Reshaping a minibinder against ribosomal protein uS8c

The target is uS8c, a protein of the small ribosomal subunit from the green alga Ostreococcus tauri.

Target sequence: MVNDTISDMLTRLRNAYLADKEQTSLKATRVVKDIAQVLVQEGFLGPIEQEENGFFTVNLKRGVKQFERVSTPGVRVYANHKQLQPVLNGMGVAVISTSQGIMTDRKARALGIGGEVLCKIW

Starting binder, 67 residues in three helices: DDEALRFFIEQNPDMSPAEFLKGLKGQLEINVERMRRWGELTPEGLRKLIGVHERVFRRFAELKAAQ

Co-folded model of the target and the binder:
Amino acid sequence: MVNDTISDMLTRLRNAYLADKEQTSLKATRVVKDIAQVLVQEGFLGPIEQEENGFFTVNLKRGVKQFERVSTPGVRVYANHKQLQPVLNGMGVAVISTSQGIMTDRKARALGIGGEVLCKIW
Amino acid sequence: DDEALRFFIEQNPDMSPAEFLKGLKGQLEINVERMRRWGELTPEGLRKLIGVHERVFRRFAELKAAQ
């Protein structure tokens, strides 16, 4: 989906994992960078490499199986902090766009805030 | 949990339980490190984490067999 930058990111990640690649390139938009940073901090992605020509390279981690798009431009999905359920009982992570930035479901719950549920990774 | 697993199975119809289990070992390593970072890597915390992964595998195998 050319019109959904997050969906493009998740598709690139999924395709790279299916091909057993050690890294892949992601479009260097603000939202994509923020999501990637959260996933690196959480250990679902490896280090981010140098940005070139509007793309950056991210190293991949073994064991990640699913990149699920939740909220889309056509069907937005929001949750308050009480509605945020752990992904697979904590095995995975949900990435939330909040008033305080893009963060994990765990961090959003700890802060007592909600937001738009962008994607789930596990 | 069933919703996430059913969605995964739909998108990965050819994945065997053995292949799924291999991936779960990698995910367990990721989650042990997350638990360590949070300061929650205790014997009880680890037991619970392993239990979650075992339960997910068992449920995957059950859902796969029901197809």
């Amino acid at each position: 989906m050319v019109n959904d930058t997050i969906s493009d990111m998740l598709t690139r990640l999924r395709n790279a994992y299916l091909a057993d690649k050690e890294q892949t390139s992601l479009k260097a938009t603000r939202v994509v960078k923020d999501i990637a940073q959260v996933l690196v901090q959480e250990g679902f992605l490896g280090p981010i490499e140098q940005e070139e020509n509007g793309f950056f390279t991210v190293n991949l981690k073994r064991g990640v199986k699913q990149f699920e798009r939740v909220s889309t431009p056509g069907v937005r999905v929001y949750a308050n902090h009480k509605q945020l359920q752990p992904v697979l009982n904590g095995m995975g992570v949900a990435v939330i766009s909040t008033s305080q930035g893009i963060m994990t479901d765990r961090k959003a719950r700890a802060l007592g805030i909600g937001g738009e549920v962008l994607c789930k990774i596990w | 949990d069933d919703e996430a697993l059913r969605f995964f199975i739909e998108q990965n119809p050819d994945m065997s339980p053995a292949e799924f289990l291999k991936g779960l070992k990698g995910q367990l390593e990721i989650n042990v490190e997350r638990m360590r970072r949070w300061g929650e890597l205790t014997p009880e915390g680890l037991r619970k984490l392993i239990g979650v992964h075992e339960r997910v595998f068992r449920r995957f195998a059950e859902l796969k067999a029901a197809q």

The site on the target combines the hydrophobic side chains of Phe44, Val64, Leu88, Met91 and Trp122 with loop backbone available for hydrogen bonds and the charged residues Glu42, Glu68 and Arg106. All structures and binding outcomes here are computed predictions, not measurements. Each variant carries swaps in the binder and is compared with the baseline, the best design up to that point.

Predicted binding by the Phe20→Val + Arg37→Lys variant trails that of the baseline. On the binder's second helix, Phe20 rests against target Trp122, while Arg37 hydrogen-bonds to the backbone of target Gln41 and Glu42. Valine only grazes target Val64, and lysine hardly reaches target Gln41. Either the lost aromatic packing or the lost hydrogen bonds could account for the decline.

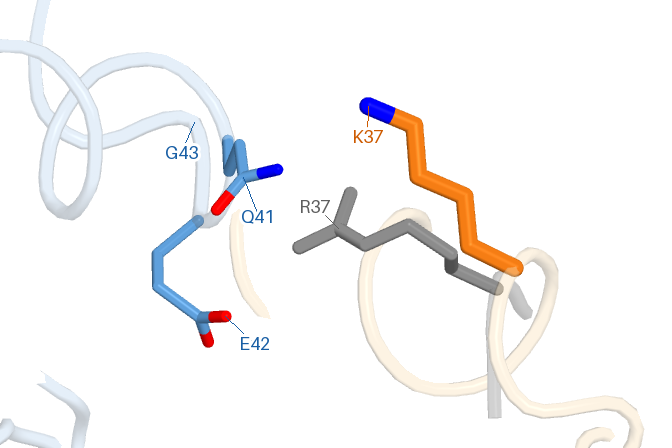
Arg37→Lys beside target Gln41, Glu42 and Gly43, with the old side chain in gray, the new one in orange and target residues in blue. Dashes in these pictures mark polar contacts in a single prediction; the description keeps to bonds found in a majority of the models.

For Asp1→Ser + Phe7→Tyr, the computed verdict is neutral, and the baseline stays. At the binder's tip, serine gives up aspartate's hydrogen bond to target Asn89. On the first helix, the ring at position 7 shifts from target Glu68 to Gln66. These contacts may be minor, or their changes may cancel.

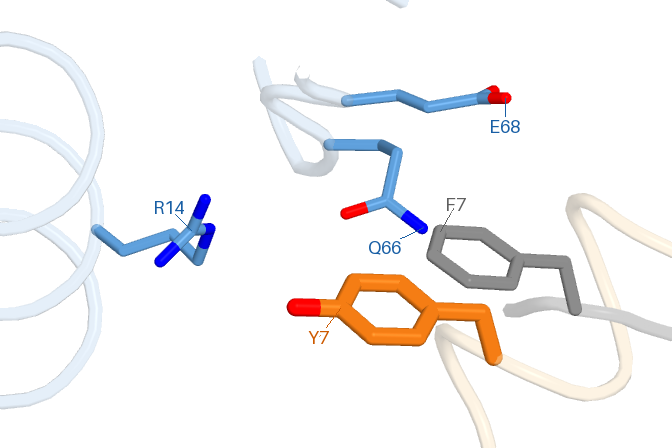
Phe7→Tyr near target Gln66 and Glu68.

In silico, Arg34→Trp + Arg37→Met should lower affinity sharply. Binder Arg34, on the second helix, forms a salt bridge with target Glu42, lies against Phe44 and hydrogen-bonds to the Gly90 backbone. The variant cannot be placed reliably on the target, so its contacts are unknown. Replacing both arginines with hydrophobic residues probably removes the polar anchoring of this end of the helix.

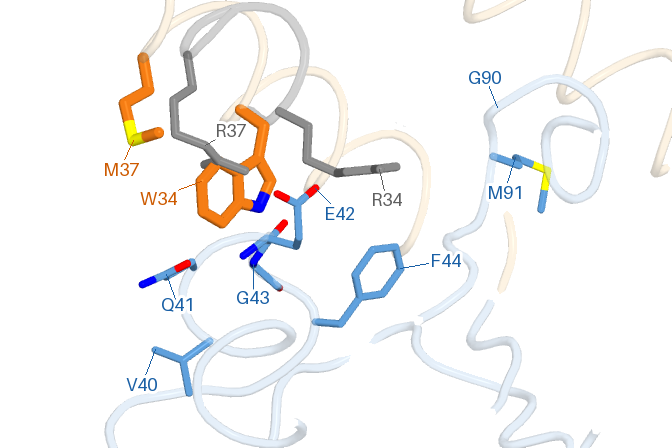
Arg34→Trp + Arg37→Met laid onto the baseline's pose, near target Glu42, Phe44 and Gly90.

Leu5→Ser + Gln27→Tyr is predicted to strongly disfavor binding. Binder Leu5 only brushes target Trp122, whereas Gln27, on the second helix, hydrogen-bonds to the backbone of target Gly63 and Trp122. No dependable bound structure emerges. Tyrosine may be too bulky for this spot, and serine may also weaken the first helix.

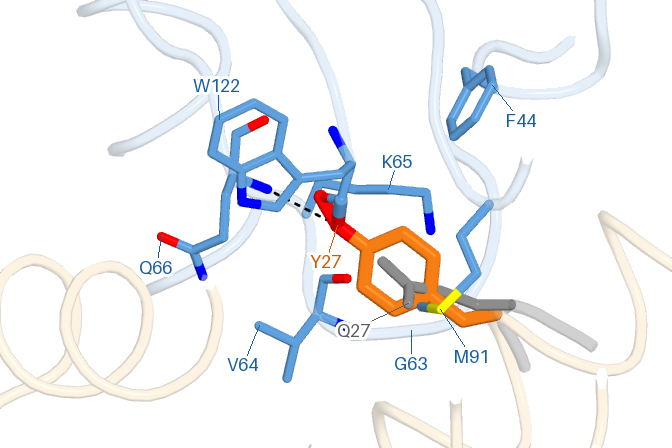
Gln27→Tyr among target Phe44, Gly63, Met91 and Trp122.

The Asn31→Arg + Trp38→Arg + Arg55→Glu variant is expected to be far less able to bind. In the baseline, binder Asn31 touches target Met91 and hydrogen-bonds to its backbone, Trp38 leans on target Arg106, and Arg55 skims target Asn89. The variant's placement is uncertain, but crowding at position 31 and repulsion between the new Arg38 and target Arg106 are plausible causes.

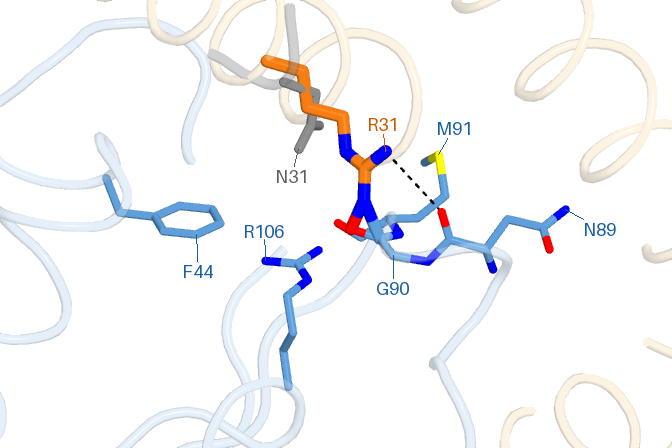
Asn31→Arg near target Phe44, Gly90 and Met91.

Modeled binding by the Arg34→Glu + Glu40→Ala variant falls far below that of the baseline. Binder Arg34 pairs with target Glu42, and Glu40, in the loop after the second helix, pairs with target Arg106. The swaps remove the binder's half of each salt bridge and could set one acid against another. That reading is an inference, since the variant finds no convincing position on the target.

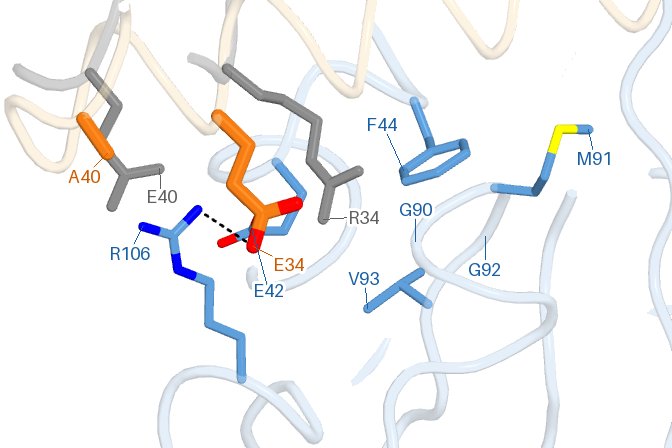
Arg34→Glu + Glu40→Ala with target Glu42, Phe44 and Arg106.

For Arg37→Gln + Arg55→Glu, the predicted verdict is a loss. Glutamine retains only a glancing touch on target Gln41 in place of arginine's backbone hydrogen bonds. On the third helix, Glu55 makes no lasting contact, and binder Asp1 also loses its hydrogen bond to target Asn89. Either swap could be responsible.

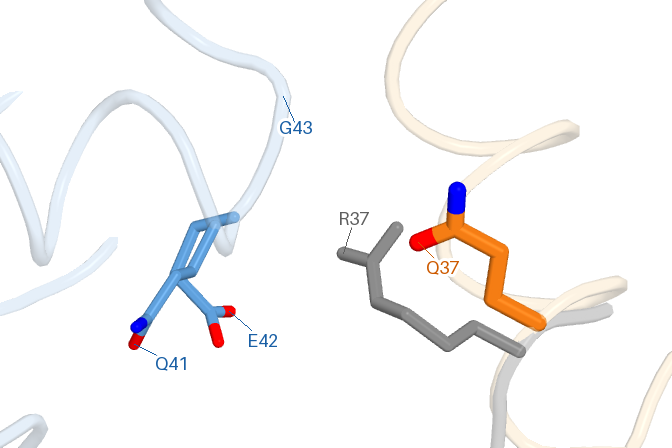
Arg37→Gln beside target Gln41 and Glu42.

In silico, Ala4→Glu + Gln27→Leu should raise affinity. On the first helix, Ala4 scarcely meets the target, while glutamate reaches target Lys120 to form a salt bridge. Leu27 trades glutamine's backbone hydrogen bonds for packing against target Met91 and Trp122. A medium-sized hydrophobic side chain plausibly suits these nonpolar neighbors, though its effect cannot be separated from that of Glu4. Both swaps enter the baseline.

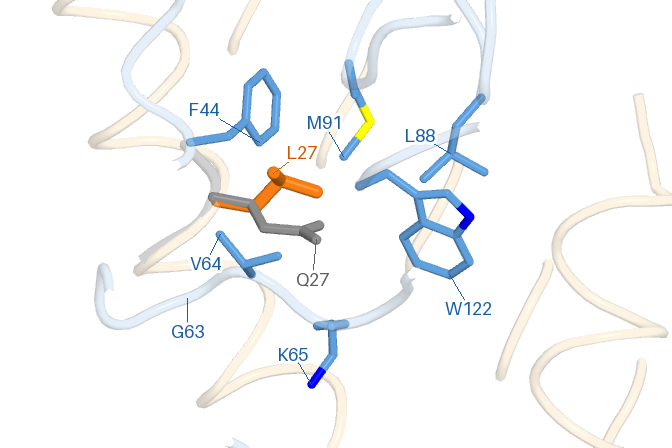
Gln27→Leu among target Phe44, Met91 and Trp122.

Arg37→Asn + Val52→Met has a neutral influence on predicted binding and is not kept. Asn37 loses touch with the target, while Met52, on the third helix, adds target Asn89 to valine's contact with Met91. The added packing may offset the missing arginine, or Arg37 may matter less than its hydrogen bonding suggests.

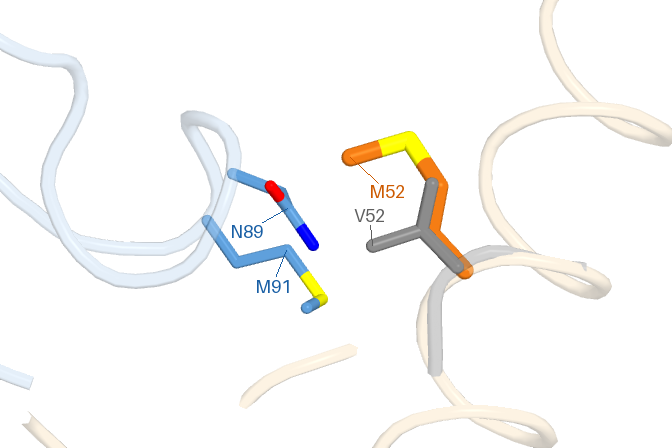
Val52→Met beside target Asn89 and Met91.

The Phe8→Gln + Leu27→Thr variant is expected to be less able to bind. Binder Phe8, on the first helix, lies across target Lys65, Gln66 and Trp122, but glutamine engages only Gln66. Thr27 hydrogen-bonds to the target's Gly63 backbone and abandons Met91 and Trp122. Binder Phe20 also comes away from that tryptophan. The new hydrogen bonds apparently do not repay the lost hydrophobic packing.

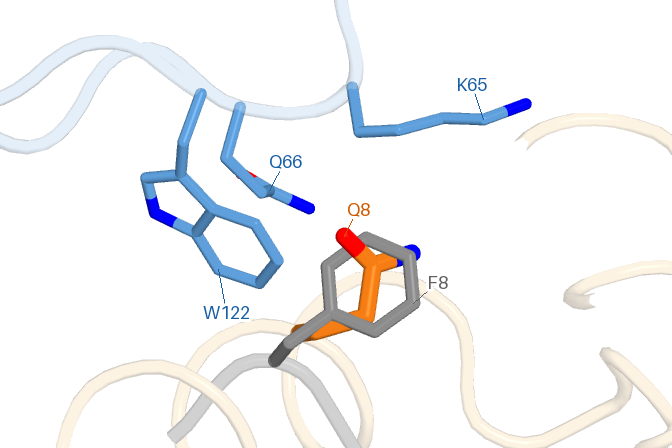
Phe8→Gln with target Lys65, Gln66 and Trp122.

Predicted binding by the Asp1→Met + His53→Lys variant surpasses that of the baseline. Met1 settles against target Asn89, which aspartate only brushes in the baseline. On the third helix, Lys53 preserves histidine's contact with target Met91, and binder Leu49 joins it as Val56 withdraws. Longer, flexible side chains may fit this target loop better, although the swaps also make the binder more positive. Both are carried forward.

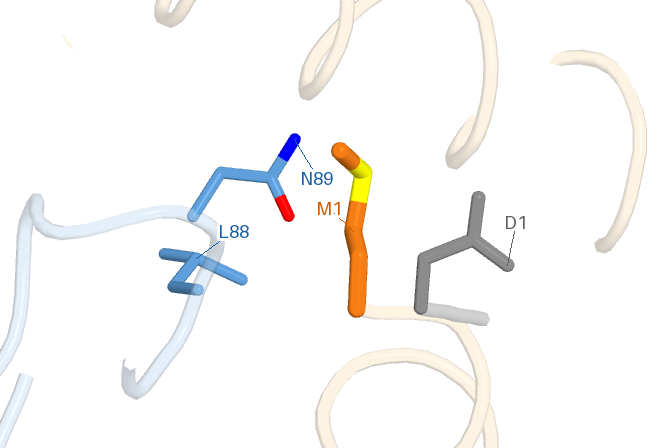
Asp1→Met beside target Leu88 and Asn89.

For Phe20→Asn + Val52→Ser, the computed verdict is a large loss. Binder Phe20 covers target Trp122, and Val52 sits against target Asn89 and Met91. With small polar residues at both positions, no trustworthy complex is obtained. Removing hydrophobic surface from separate helices probably weakens the interface and might also loosen the binder's fold.

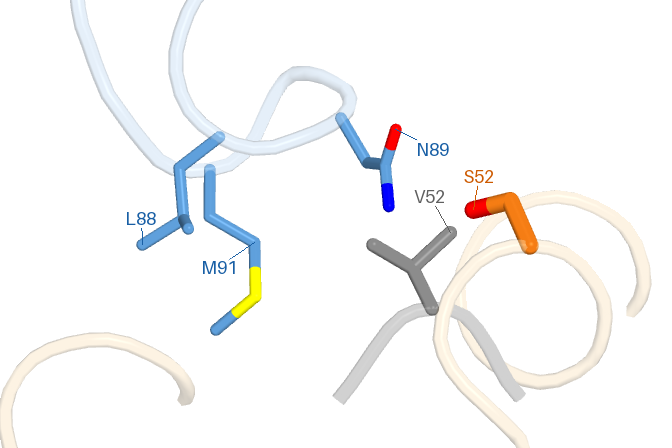
Val52→Ser near target Leu88, Asn89 and Met91.

In silico, Trp38→Glu + Val52→Thr should leave affinity about the same. At the end of the second helix, Glu38 replaces tryptophan's packing against target Arg106 with a salt bridge. It also sits near the like-charged target Glu42, which loses its bridge to binder Arg34, so the electrostatic changes may cancel. Thr52, similar in shape to valine, keeps the contacts with target Asn89 and Met91. The baseline is unchanged.

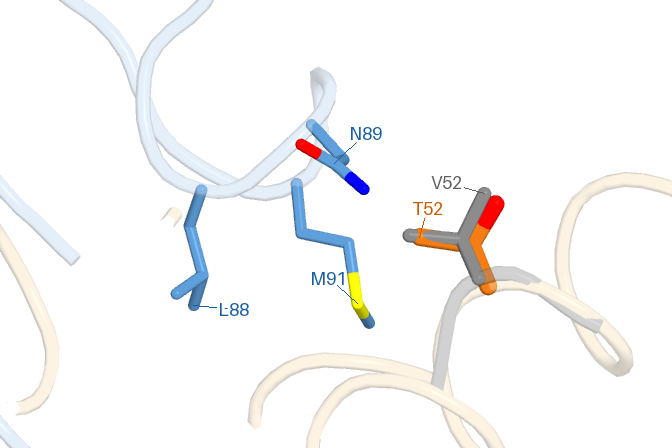
Val52→Thr beside target Asn89 and Met91.

Val32→Ile + Leu41→Asp + Val52→Thr is predicted to favor binding, and all three swaps join the baseline. Binder positions 32 and 41 have no persistent contact with the target before or after. Thr52 keeps target Met91 but leaves Asn89, while binder Glu4 exchanges its bridge to target Lys120 for packing against Leu88. These contacts do not explain the gain, which may arise within the binder's own structure.

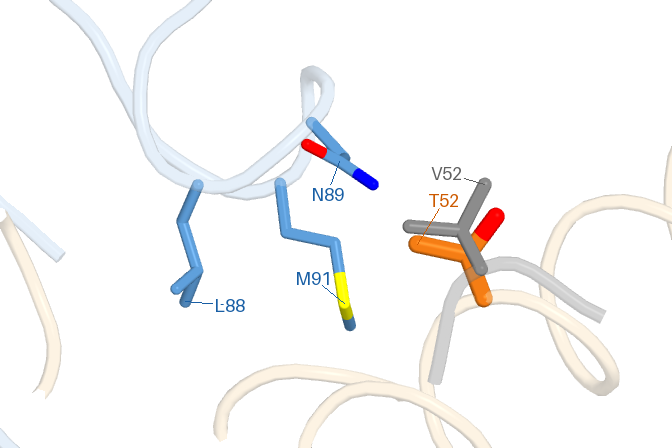
Val52→Thr with target Leu88, Asn89 and Met91.

The Arg34→Asn + Arg37→Thr variant is expected to bind less well. Asn34 manages a hydrogen bond to the backbone of target Glu42, but forfeits arginine's salt bridge and its contacts with target Phe44 and Gly90. Thr37 has no stable partner. Short, neutral side chains seem unable to span this patch as the arginines do.

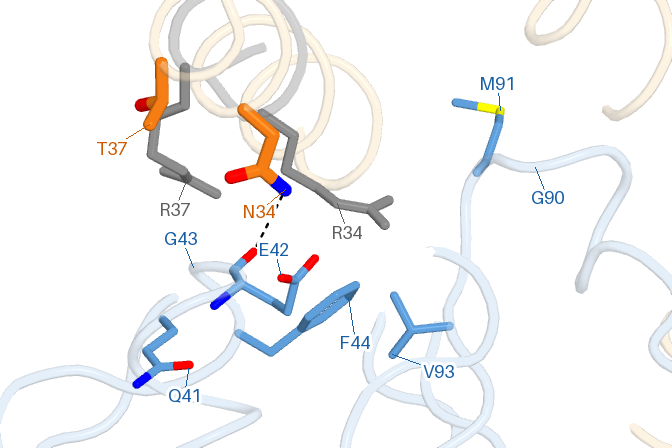
Arg34→Asn + Arg37→Thr near target Gln41, Glu42, Phe44 and Gly90.

Computed binding by the Ile30→Trp + Asn31→Arg variant lags far behind that of the baseline. Trp30 keeps isoleucine's contact with target Phe44 and adds a hydrogen bond to the Gly43 backbone. Arg31 bonds to the backbone of target Gly90 instead of Met91. Elsewhere, binder Met1 and Lys53 lose their packing against the target. The local contacts look reasonable, so the cost may lie in accommodating such large side chains in the middle of the interface.

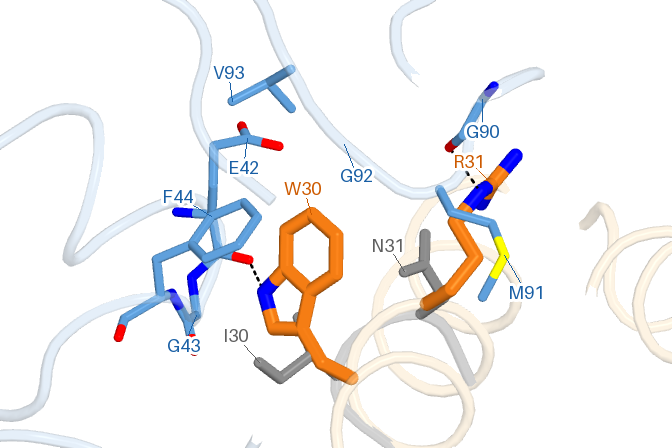
Ile30→Trp + Asn31→Arg among target Gly43, Phe44, Gly90 and Met91.

For Thr52→Asn + Lys53→Tyr, the modeled verdict is a loss. Both binder positions still touch target Met91, and Asn52 adds packing and a backbone hydrogen bond with target Asn89. The contacts offer no clear reason for the decline, a reminder that an extra hydrogen bond need not improve a design.

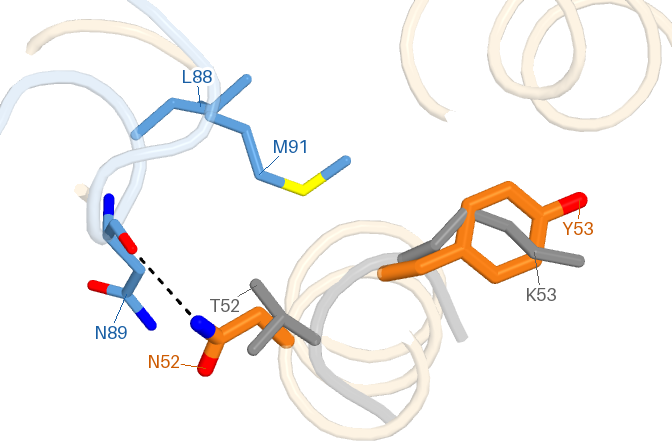
Thr52→Asn + Lys53→Tyr beside target Asn89 and Met91.

In silico, Met1→Pro + Glu4→Asp + Trp38→Glu should lower affinity. Pro1 still meets target Asn89. Asp4 bridges to target Lys120 and hydrogen-bonds to the Leu88 backbone, but gives up packing against target Leu88 and Trp122 and approaches the acidic Glu68. Glu38 again lies near target Glu42, now without a bridge to Arg106, and binder Arg34 loses its salt bridge and its contact with target Phe44. Repulsion between like charges probably contributes.

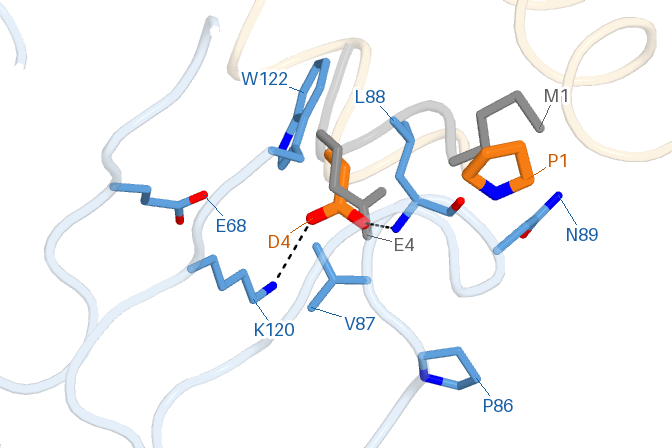
Met1→Pro + Glu4→Asp with target Glu68, Leu88, Asn89 and Lys120.

Ile30→Leu + Trp38→Gln has a neutral influence on predicted binding and is not adopted. Leu30 extends its packing beyond target Phe44 to Lys61, Gly63 and Val64, while Gln38 lets go of target Arg106. One change may balance the other, or both positions may simply tolerate these swaps.

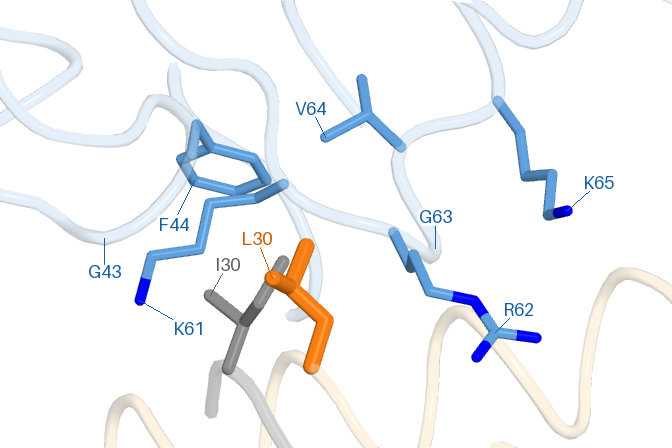
Ile30→Leu among target Phe44, Lys61, Gly63 and Val64.

The best design overall carries Asp1→Met + Ala4→Glu + Gln27→Leu + Val32→Ile + Leu41→Asp + Val52→Thr + His53→Lys. It is predicted to bind far better than the starting design, and its interface is modeled with confidence.

Final binder sequence: MDEELRFFIEQNPDMSPAEFLKGLKGLLEINIERMRRWGEDTPEGLRKLIGTKERVFRRFAELKAAQ

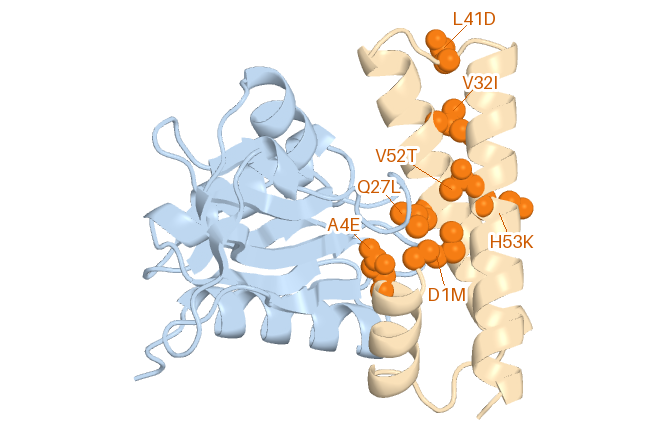
The final complex, with the target in pale blue, the binder in pale orange and side chains that differ from the start as orange spheres.

Against this target, the predictions favor hydrophobic cover over Trp122, Met91 and Phe44. The binder supplies it with aromatic rings at positions 8 and 20, leucine at 27, and isoleucine or leucine at 30. Beside them, the compact Asn31 reaches the backbone of target Met91, while binder Leu49, Thr52 and Lys53 gather around that residue. Valine, threonine and methionine all appear acceptable at position 52. Met1 and Glu4 are favored near target Leu88 and Asn89, although each arrives alongside another swap.

Toward the end of the second helix, the predictions favor keeping Arg34, which links target Glu42, Phe44 and Gly90, since every variant that replaces it fares worse. Binder Arg37 and Glu40 add polar contacts, though position 37, like 38, can change without a net penalty in some combinations. The predictions argue against small or polar replacements for the phenylalanines at 8 and 20, bulky residues at 27 or 31, and acidic side chains close to target Glu42 or Glu68 unless other contacts make up the cost.